Biochemist: The target is the lipoprotein LpqH from Mycobacteriaceae, and the binder is an antibody Fv.
Target sequence: MPPGTAQVTINDHALPETHAVKCVPMGSLTAVTTGDSAVGTNAFVSNESALTAKSVNISNLGGFTGSFADGLQGAAGVTLQGYTYTIRGRAEGFDTDNASLRAVGTFTIKVAC
Starting heavy and light chains: VH: EVQLQQSGAELVKAGASVKLSCPASGLTFSKSIMHWVKQRPEQGLEWIGRIHAESGKTKFDPKFQGKATITADTSSNTAYLQLSSLTSEDTAVYYCAREKFAALAYWGQGTTLTVSS VL: DIQMTQSSSSFSVSLGDRVTITCKATEDLFNLLAWYQQKPGSAPRLLISGASKLQTGVPSRFSGSGSGKDYTLSITSLQTEDVATYYCQQVLELLPTFGGGTKLEIK

A model of the two together, with the target as the first chain:
């Protein structure tokens, strides 16, 4: 993938490719953002030992809003090939248009930093 | 402490239906994702389906579509599995389980279902 | 669907052995794999989540490893109580699937 591009899939529905990508190294953590705080994703990955996903927040994508947080809810893994992260897992949250409808959502976030 | 106290053994005629229950305690049931797993005599584990207790959203293995119905009652903290049009292939132990971090962290003791001809 | 294969249906083992049980997936699991132990007449018990995260109360002689499509459960210094059937399960998809199981037997 070209640097600065991302592709996000929510509940098996691939969303359009985006260039709204930000990757910020923070010691052993890297913050990976697609879109913005209203419509997008924000993830933290760690390489302190093995490459691991620490959190993923999904805001209003594919009709879903939710999160994975290591040790709290959901589950996710991450791989890195070159400078492309693939973060895949399950988040807990709700259908964005009806917050009383708690749901589990699947996600795949591919981001070329 | 989490406990899943499944209903007792069932002997049911072929062609009938049965509803198995899984009362849960020691957890916030409305936030639970509950699963049902089948195990025929001397066979492996087969995943049937799951339910998000609060929303009632379900997902099933296609081979159990039309056979199994999963429901949850948040007022009684109980998950249910209903099996219809029973045949000898439905003779098995049925487990309920509670998901934690995507894995099945807590299991009921299982309910043995025997289908008679 | 992601299919899970445990190529060995049983192993004959001796007490004190190091035992390795393998599990292969048809797709990359991103380490979203669980291992369960089931003794006869009992419900399965979760041993390992996230491919390598040992659950509370599980003896340290159990460990999990692997990545991609290939995962292993290892038991160092096999004990009598470890004689059981072991199942892997992919938990990546909302339609999770189990491996066929691997039974350990004392020779």
């Amino acid at each position: 993938m070209p640097p600065g591009t991302a592709q996000v899939t929510i509940n098996d529905h691939a969303l359009p490719e985006t260039h709204a990508v930000k990757c910020v190294p923070m010691g052993s953590l890297t913050a990976v953002t697609t879109g913005d705080s209203a419509v997008g994703t924000n993830a933290f990955v760690s390489n302190e030992s093995a490459l691991t996903a620490k959190s993923v927040n999904i805001s209003n994508l594919g009709g879903f809003t939710g999160s994975f947080a290591d040790g709290l809810q959901g589950a996710a893994g991450v791989t890195l090939q070159g400078y492309t992260y693939t973060i895949r897992g399950r988040a807990e949250g709700f259908d964005t248009d009806n917050a009383s409808l708690r749901a589990v959502g699947t996600f795949t976030i591919k981001v070329a930093c | 402490e989490v406990q899943l106290q499944q209903s007792g053994a069932e002997l049911v005629k072929a062609g009938a239906s049965v509803k198995l229950s899984c009362p849960a305690s020691g957890l916030t049931f409305s936030k639970s994702i509950m699963h049902w797993v089948k195990q025929r005599p001397e066979q492996g584990l087969e995943w049937i389906g799951r339910i998000h207790a609060e929303s009632g959203k379900t997902k099933f293995d296609p081979k159990f579509q039309g056979k199994a119905t999963i429901t949850a009652d948040t007022s009684s903290n109980t998950a249910y599995l209903q099996l219809s049009s029973l045949t000898s292939e439905d003779t098995a132990v049925y487990y309920c389980a509670r998901e934690k971090f995507a894995a099945l962290a807590y299991w009921g003791q299982g309910t043995t279902l025997t289908v008679s001809s | 669907d992601i299919q899970m294969t445990q190529s060995s249906s049983s192993f004959s083992v001796s007490l004190g052995d190091r035992v390795t049980i393998t599990c292969k997936a048809t797709e990359d699991l991103f380490n979203l794999l669980a291992w369960y132990q089931q003794k006869p007449g009992s419900a399965p018990r979760l041993l390992i989540s996230g491919a390598s995260k040992l659950q509370t109360g599980v003896p340290s002689r159990f460990s999990g490893s692997g990545s991609g499509k290939d995962y292993t459960l290892s038991i160092t210094s096999l004990q009598t109580e470890d004689v059981a059937t072991y199942y892997c399960q992919q938990v990546l998809e909302l339609l999770p699937t189990f491996g066929g199981g691997t039974k350990l037997e004392i020779k």
Residues are numbered sequentially along each chain. The structures and the binding outcomes we discuss are all computed; none has been measured.

Biochemist: The first candidate carries two heavy-chain edits, S55N and F101L. Heavy S55, in CDR-H2, hydrogen-bonds through its side chain to the backbone of the target's R102. Heavy F101, in CDR-H3, lies against the target loop residues G71, L72 and Q73. How does the pair fare?

Structural biologist: It is predicted to improve binding, so both edits are carried forward. Heavy N55 keeps the bond to R102, while heavy L101 still touches G71 and Q73. Leucine is smaller than phenylalanine but still nonpolar, which may suit this loop. The edits came together, so neither can claim the gain.

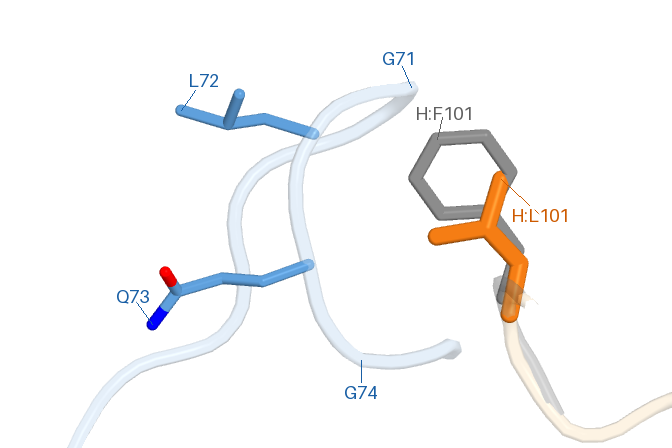
Heavy F101L near target residues G71, L72, Q73 and G74, with the old side chain in gray, the new one in orange and the target in blue. Throughout, dashed lines are the polar contacts of just the one model drawn; the text counts only contacts that most of the models share.

Biochemist: Next is light F30Y, in CDR-L1. The phenylalanine sits across the target strands, touching G77, V78, T79, T86 and R88.

Structural biologist: This candidate comes out ahead in the prediction, and Y30 joins the parent sequence. The tyrosine still covers G77, T79, T86 and R88. It keeps the aromatic ring and adds a hydroxyl, which probably suits a patch containing threonines and an arginine.

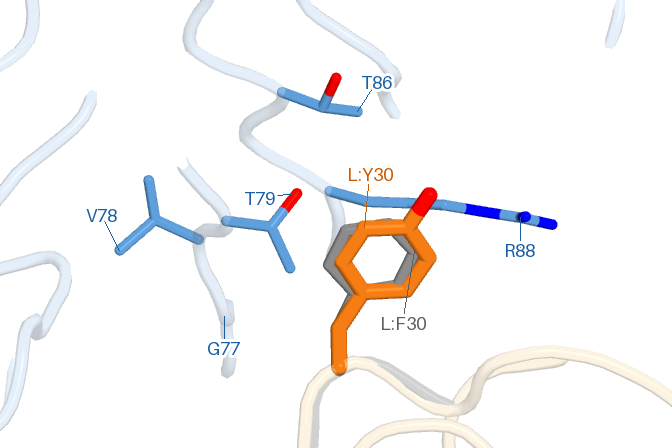
Light F30Y beside target residues G77, V78, T79, T86 and R88.

Biochemist: Now heavy I33V with heavy L101S. In the parent sequence, I33 of CDR-H1 only grazes the target's V104, and heavy L101 rests on G71, L72 and Q73.

Structural biologist: A large predicted loss, so the parent sequence stands. Heavy V33 holds no lasting contact, and S101 has only a slight touch on G74 and A75. Farther off, light K53 loses its salt bridge with the target's D70. Both edits trim nonpolar side chains, which likely weakens the greasy contact, but their effects can't be separated.

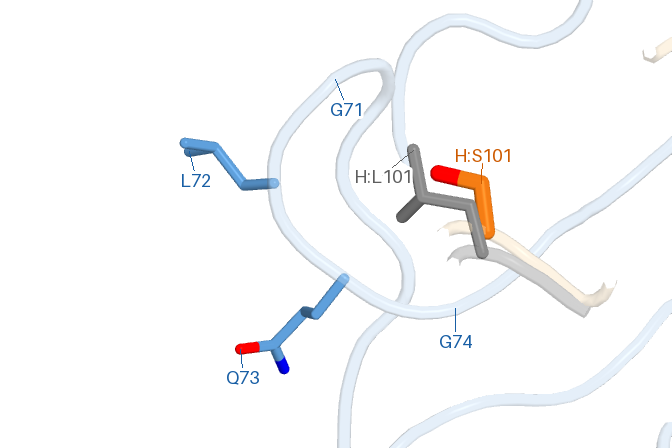
Heavy L101S near target residues G71, L72, Q73 and G74.

Biochemist: The following candidate changes three CDR-H2 residues: heavy R50Y, H52Y and E54D. R50 sits near the target's R90, positive beside positive. H52 rests on R102. E54 lies against the target's L101 and R102 and hydrogen-bonds to the backbone of R102.

Structural biologist: It is expected to be a much weaker binder, and none of the edits is kept. Y50 makes no stable contact, so the like charges are gone. Y52 reaches R102, A103 and V104, and D54 forms a salt bridge with R102. These local gains don't explain the loss; the shorter D54 no longer touches the target's L101, which may contribute.

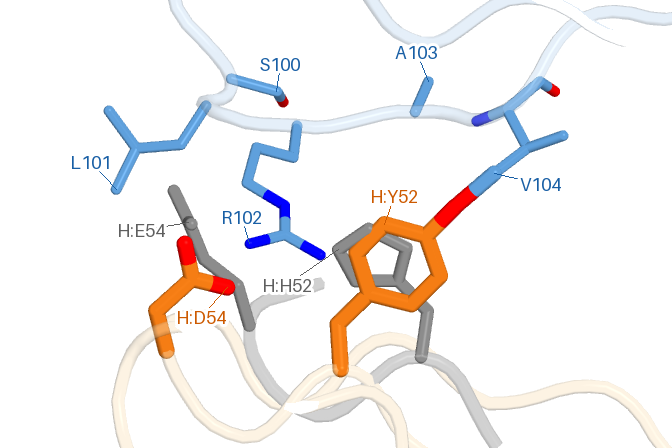
Heavy H52Y and E54D around target residues S100, L101, R102, A103 and V104.

Biochemist: What about heavy K57R alone? K57, also in CDR-H2, forms a salt bridge with the target's D95.

Structural biologist: It is predicted to impair binding, so K57 stays. R57 keeps the salt bridge, so charge alone doesn't account for the result. Other contacts disappear, including the E54 bond to R102 and a light L92 backbone hydrogen bond to R90. Arginine's larger head group may disturb the neighbourhood, though the contacts don't settle it.

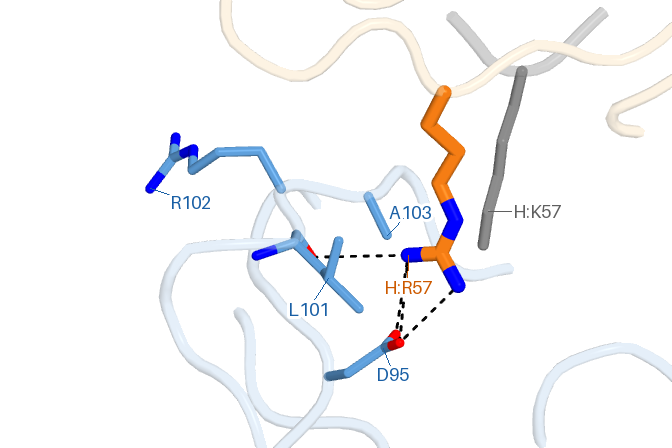
Heavy K57R near target residues D95, L101, R102 and A103.

Biochemist: Then heavy E54D by itself, with E54 touching the target's L101 and R102 as before.

Structural biologist: Binding is predicted to suffer badly, and E54 remains. D54 gains a salt bridge with R102 but loses its contact with the target's L101, and heavy H52 lets go of R102. The charge is unchanged, so the shorter side chain is the likely culprit. It also means this edit alone could account for much of the earlier triple candidate's loss.

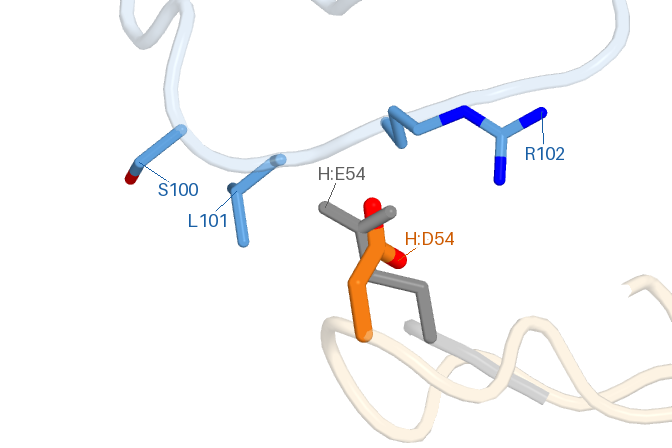
Heavy E54D beside target residues S100, L101 and R102.

Biochemist: Heavy N55G is another single edit in CDR-H2. N55 hydrogen-bonds through its side chain to the backbone of R102.

Structural biologist: The candidate comes out behind in the prediction, and N55 is retained. G55 makes only faint contact with the target's S100 and L101. Heavy I33 and H52 pick up contacts with V104 and A103, evidently without compensating. Glycine has no side chain to make the lost bond, which is the simplest explanation.

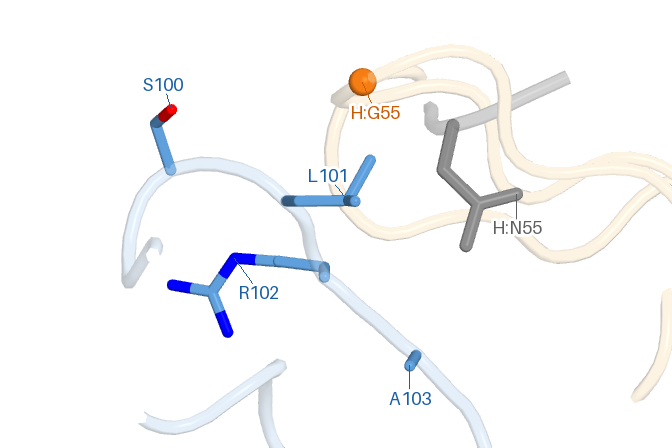
Heavy N55G near target residues S100, L101, R102 and A103.

Biochemist: Now three edits across both chains: heavy L101Q, light Y30H and light L94I. Heavy L101 covers G71, L72 and Q73; light Y30 covers G77, T79, T86 and R88; light L94, in CDR-L3, touches R90 and T106.

Structural biologist: This is predicted to be strongly harmful, and the parent sequence is unchanged. The model can't settle on a binding arrangement, so there are no new contacts to interpret. Two of the edits put more polar side chains where nonpolar or aromatic ones sat, a plausible cause, but the three can't be told apart.

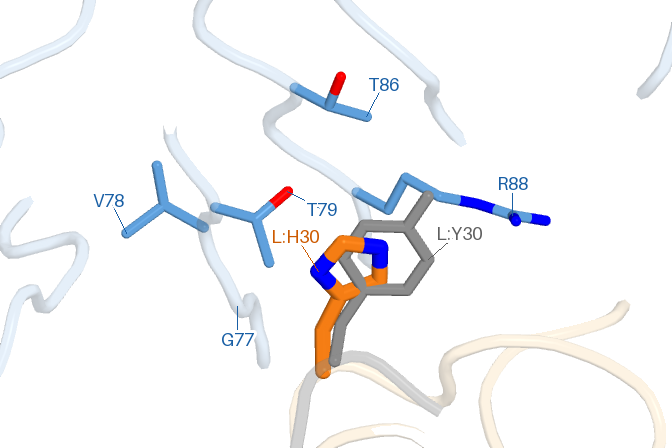
Light Y30H near target residues G77, V78, T79, T86 and R88.

Biochemist: Consider heavy S30T, heavy L101V and light Y30F together. Heavy S30, in CDR-H1, has no lasting target contact. The other two positions make the contacts you just heard.

Structural biologist: Another large predicted loss, with nothing carried forward. Again no reliable placement emerges. Y30F removes the hydroxyl whose addition was favored earlier, and L101V shortens a nonpolar side chain; either might contribute, but the candidate doesn't show which matters.

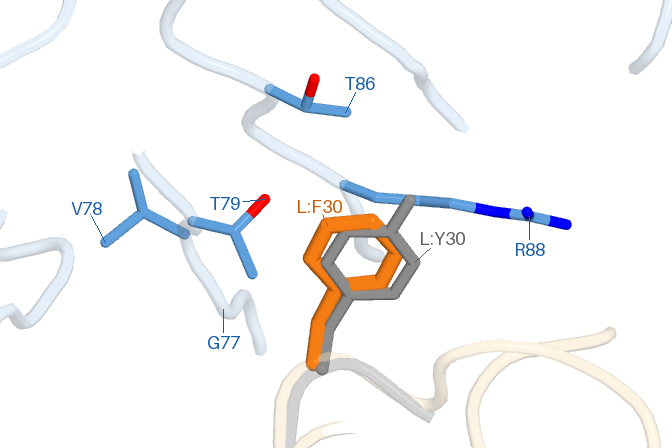
Light Y30F near target residues G77, V78, T79, T86 and R88.

Biochemist: And light Y30L with light L32T, both in CDR-L1? L32 sits on the target's A75 and A76, next to the patch under Y30.

Structural biologist: It is expected to be a far weaker binder, so Y30 and L32 stay. The predicted pose is too uncertain to read contacts from. One edit removes an aromatic ring and the other swaps a nonpolar side chain for a smaller polar one beside two alanines. Both are reasonable suspects.

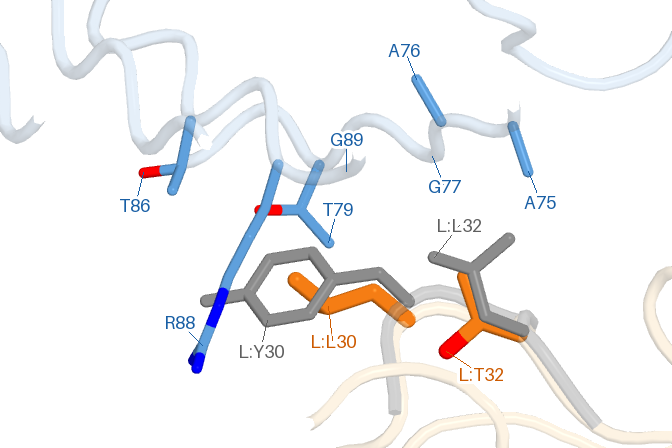
Light Y30L and L32T, laid onto the earlier design's pose, near target residues A75, A76, G77, T79, T86, R88 and G89.

Biochemist: Light V91T, in CDR-L3, is a single edit. V91 uses its backbone to hydrogen-bond to the target's R90.

Structural biologist: It is predicted to be harmless, with binding about the same, and the parent sequence keeps V91. T91 makes the same backbone bond. Because that bond doesn't depend on the side chain, a tolerant position makes sense.

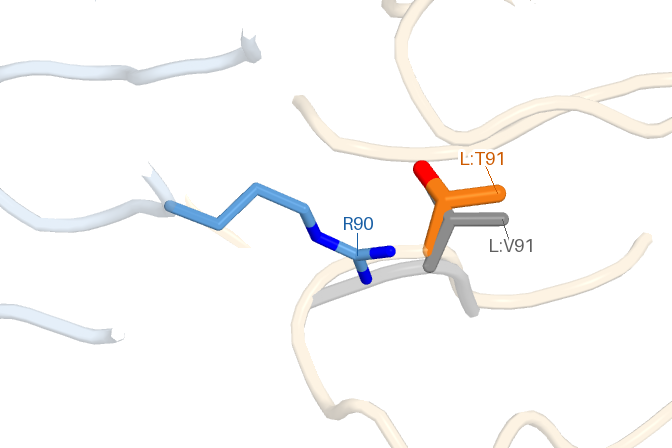
Light V91T beside target residue R90.

Biochemist: V91T returns here alongside heavy H52E and light K53R. Heavy H52 rests on R102, and light K53, in CDR-L2, forms a salt bridge with D70.

Structural biologist: A large predicted gain; all three edits enter the parent sequence. E52 now touches V104 and hydrogen-bonds to its backbone, R53 keeps the salt bridge with D70, and T91 keeps its backbone bond. Elsewhere, heavy K31 meets R102, heavy I33 meets V104, and light E93 pairs with R88. An acidic side chain at heavy 52 probably suits this arginine-rich surface. V91T was neutral alone, so the gain likely comes from H52E, K53R or the combination.

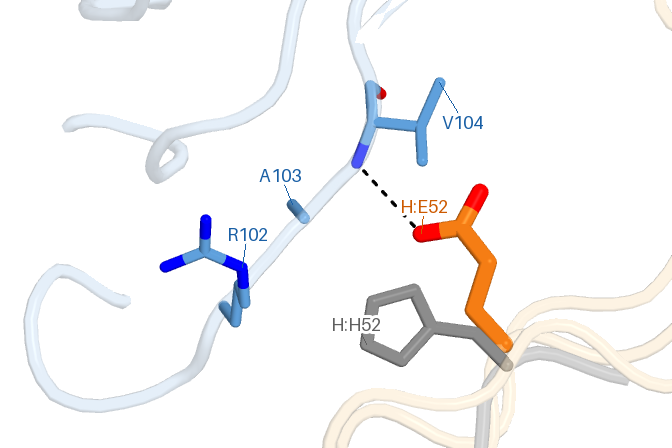
Heavy H52E near target residues R102, A103 and V104.

Biochemist: From that new parent sequence, take heavy E54V, heavy K57H and light R53V. E54 touches the target's L101 and R102, K57 pairs with D95, and R53 pairs with D70.

Structural biologist: Binding is predicted to be greatly impaired, and all three originals remain. V54 touches only R102, while H57 and V53 hold no steady contact. Losing two salt bridges is the likeliest reason, though the edits' shares are unknown.

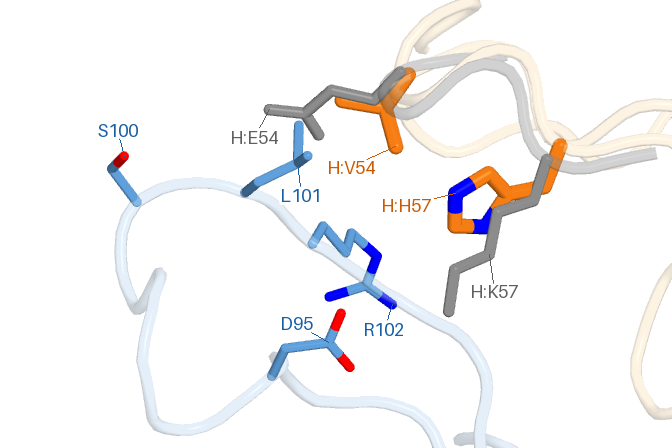
Heavy E54V and K57H near target residues D95, S100, L101 and R102.

Biochemist: Next, heavy I33Y, N55E and A102V. I33 touches V104, N55 touches the target's L101 and bonds to the backbone of R102, and A102, in CDR-H3, sits on R90.

Structural biologist: The candidate falls far behind in the prediction, so the parent sequence holds. All three new residues keep their predecessors' contacts, and V102 adds A75. What disappears is heavy E52's contact and hydrogen bond with V104. The added bulk may disturb that neighbour, but the contacts give no firm answer.

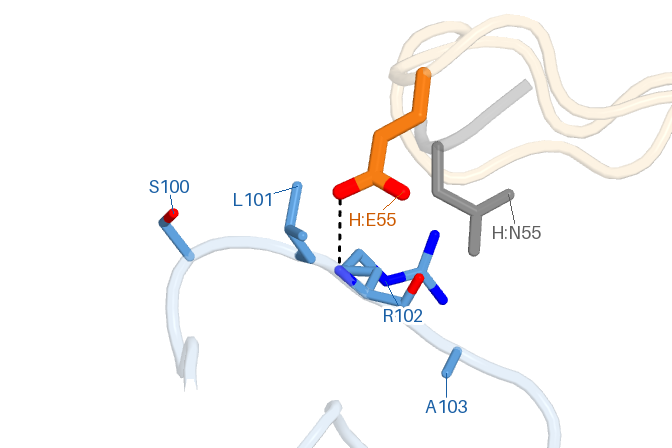
Heavy N55E near target residues S100, L101, R102 and A103.

Biochemist: How about heavy A102L, light R53S and light L92D? A102 sits on R90, R53 pairs with D70, and L92, in CDR-L3, touches R88 and makes a backbone hydrogen bond to R90.

Structural biologist: Predicted to be very harmful; none is adopted. L102 touches A75 and R90, and D92 gains a salt bridge with R88, but S53 makes no stable contact. Heavy L101 also loses G71 and L72. The missing D70 salt bridge is a likely factor, not a proven one.

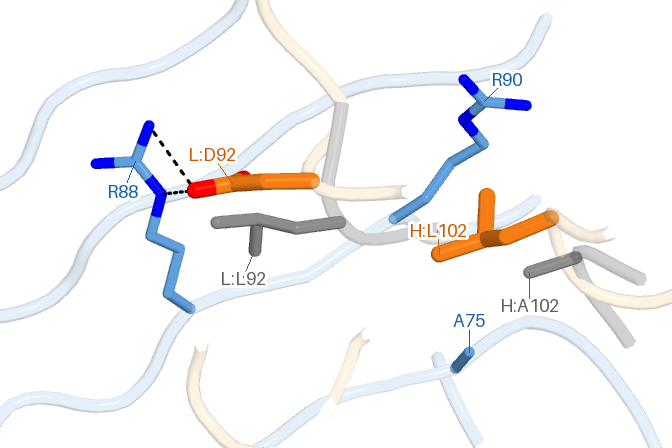
Heavy A102L and light L92D near target residues A75, R88 and R90.

Biochemist: Then light L32E, R53S and L94H. L32 sits on A75 and A76, R53 pairs with D70, and L94 touches R90 and T106.

Structural biologist: It is expected to bind far more weakly, and the parent sequence is kept. No dependable pose is predicted. Placing a charge against two alanines and removing the partner of D70 both look unfavorable, but the candidate can't apportion the loss.

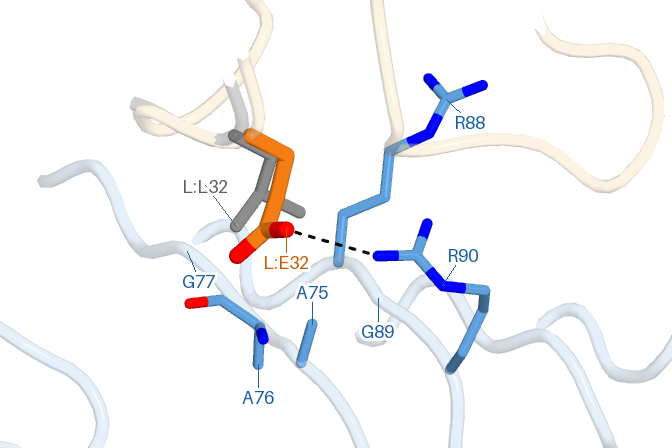
Light L32E near target residues A75, A76, G77, R88, G89 and R90.

Biochemist: So which design finishes as the overall best?

Structural biologist: The one that took in heavy H52E, light K53R and light V91T, on top of heavy S55N, heavy F101L and light F30Y. It is predicted to bind far better than the starting design.
Final heavy and light chains: VH: EVQLQQSGAELVKAGASVKLSCPASGLTFSKSIMHWVKQRPEQGLEWIGRIEAENGKTKFDPKFQGKATITADTSSNTAYLQLSSLTSEDTAVYYCAREKLAALAYWGQGTTLTVSS VL: DIQMTQSSSSFSVSLGDRVTITCKATEDLYNLLAWYQQKPGSAPRLLISGASRLQTGVPSRFSGSGSGKDYTLSITSLQTEDVATYYCQQTLELLPTFGGGTKLEIK

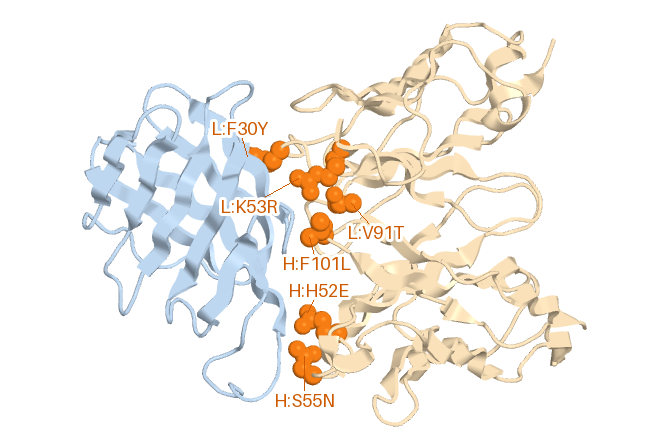
The whole final complex, with the target in pale blue, the binder in pale orange and the side chains that differ from the start as orange spheres.

Biochemist: What does this target want from a binder?

Structural biologist: The predictions favor charge partners around its edges: heavy K57 for D95, a basic residue at light 53 for D70, and heavy E99 for R90. Matching charge isn't enough, since K57R and E54D both lose ground alone. Heavy 54 favors glutamate's full length, and heavy 55 favors a side chain that can bond to the backbone of R102, with glycine disfavored. Glutamate at heavy 52 looks promising, though it was never tested alone.

For the nonpolar contacts, tyrosine is favored at light 30, while leucine is the best choice seen at heavy 101 and light 32. The evidence against replacements at those two leucines comes from combined edits, so it is suggestive. Light 91 tolerates valine or threonine because its backbone makes the contact. The predictions advise against stripping the partners of D70 and D95 together, or putting polar or charged groups over A75 and A76.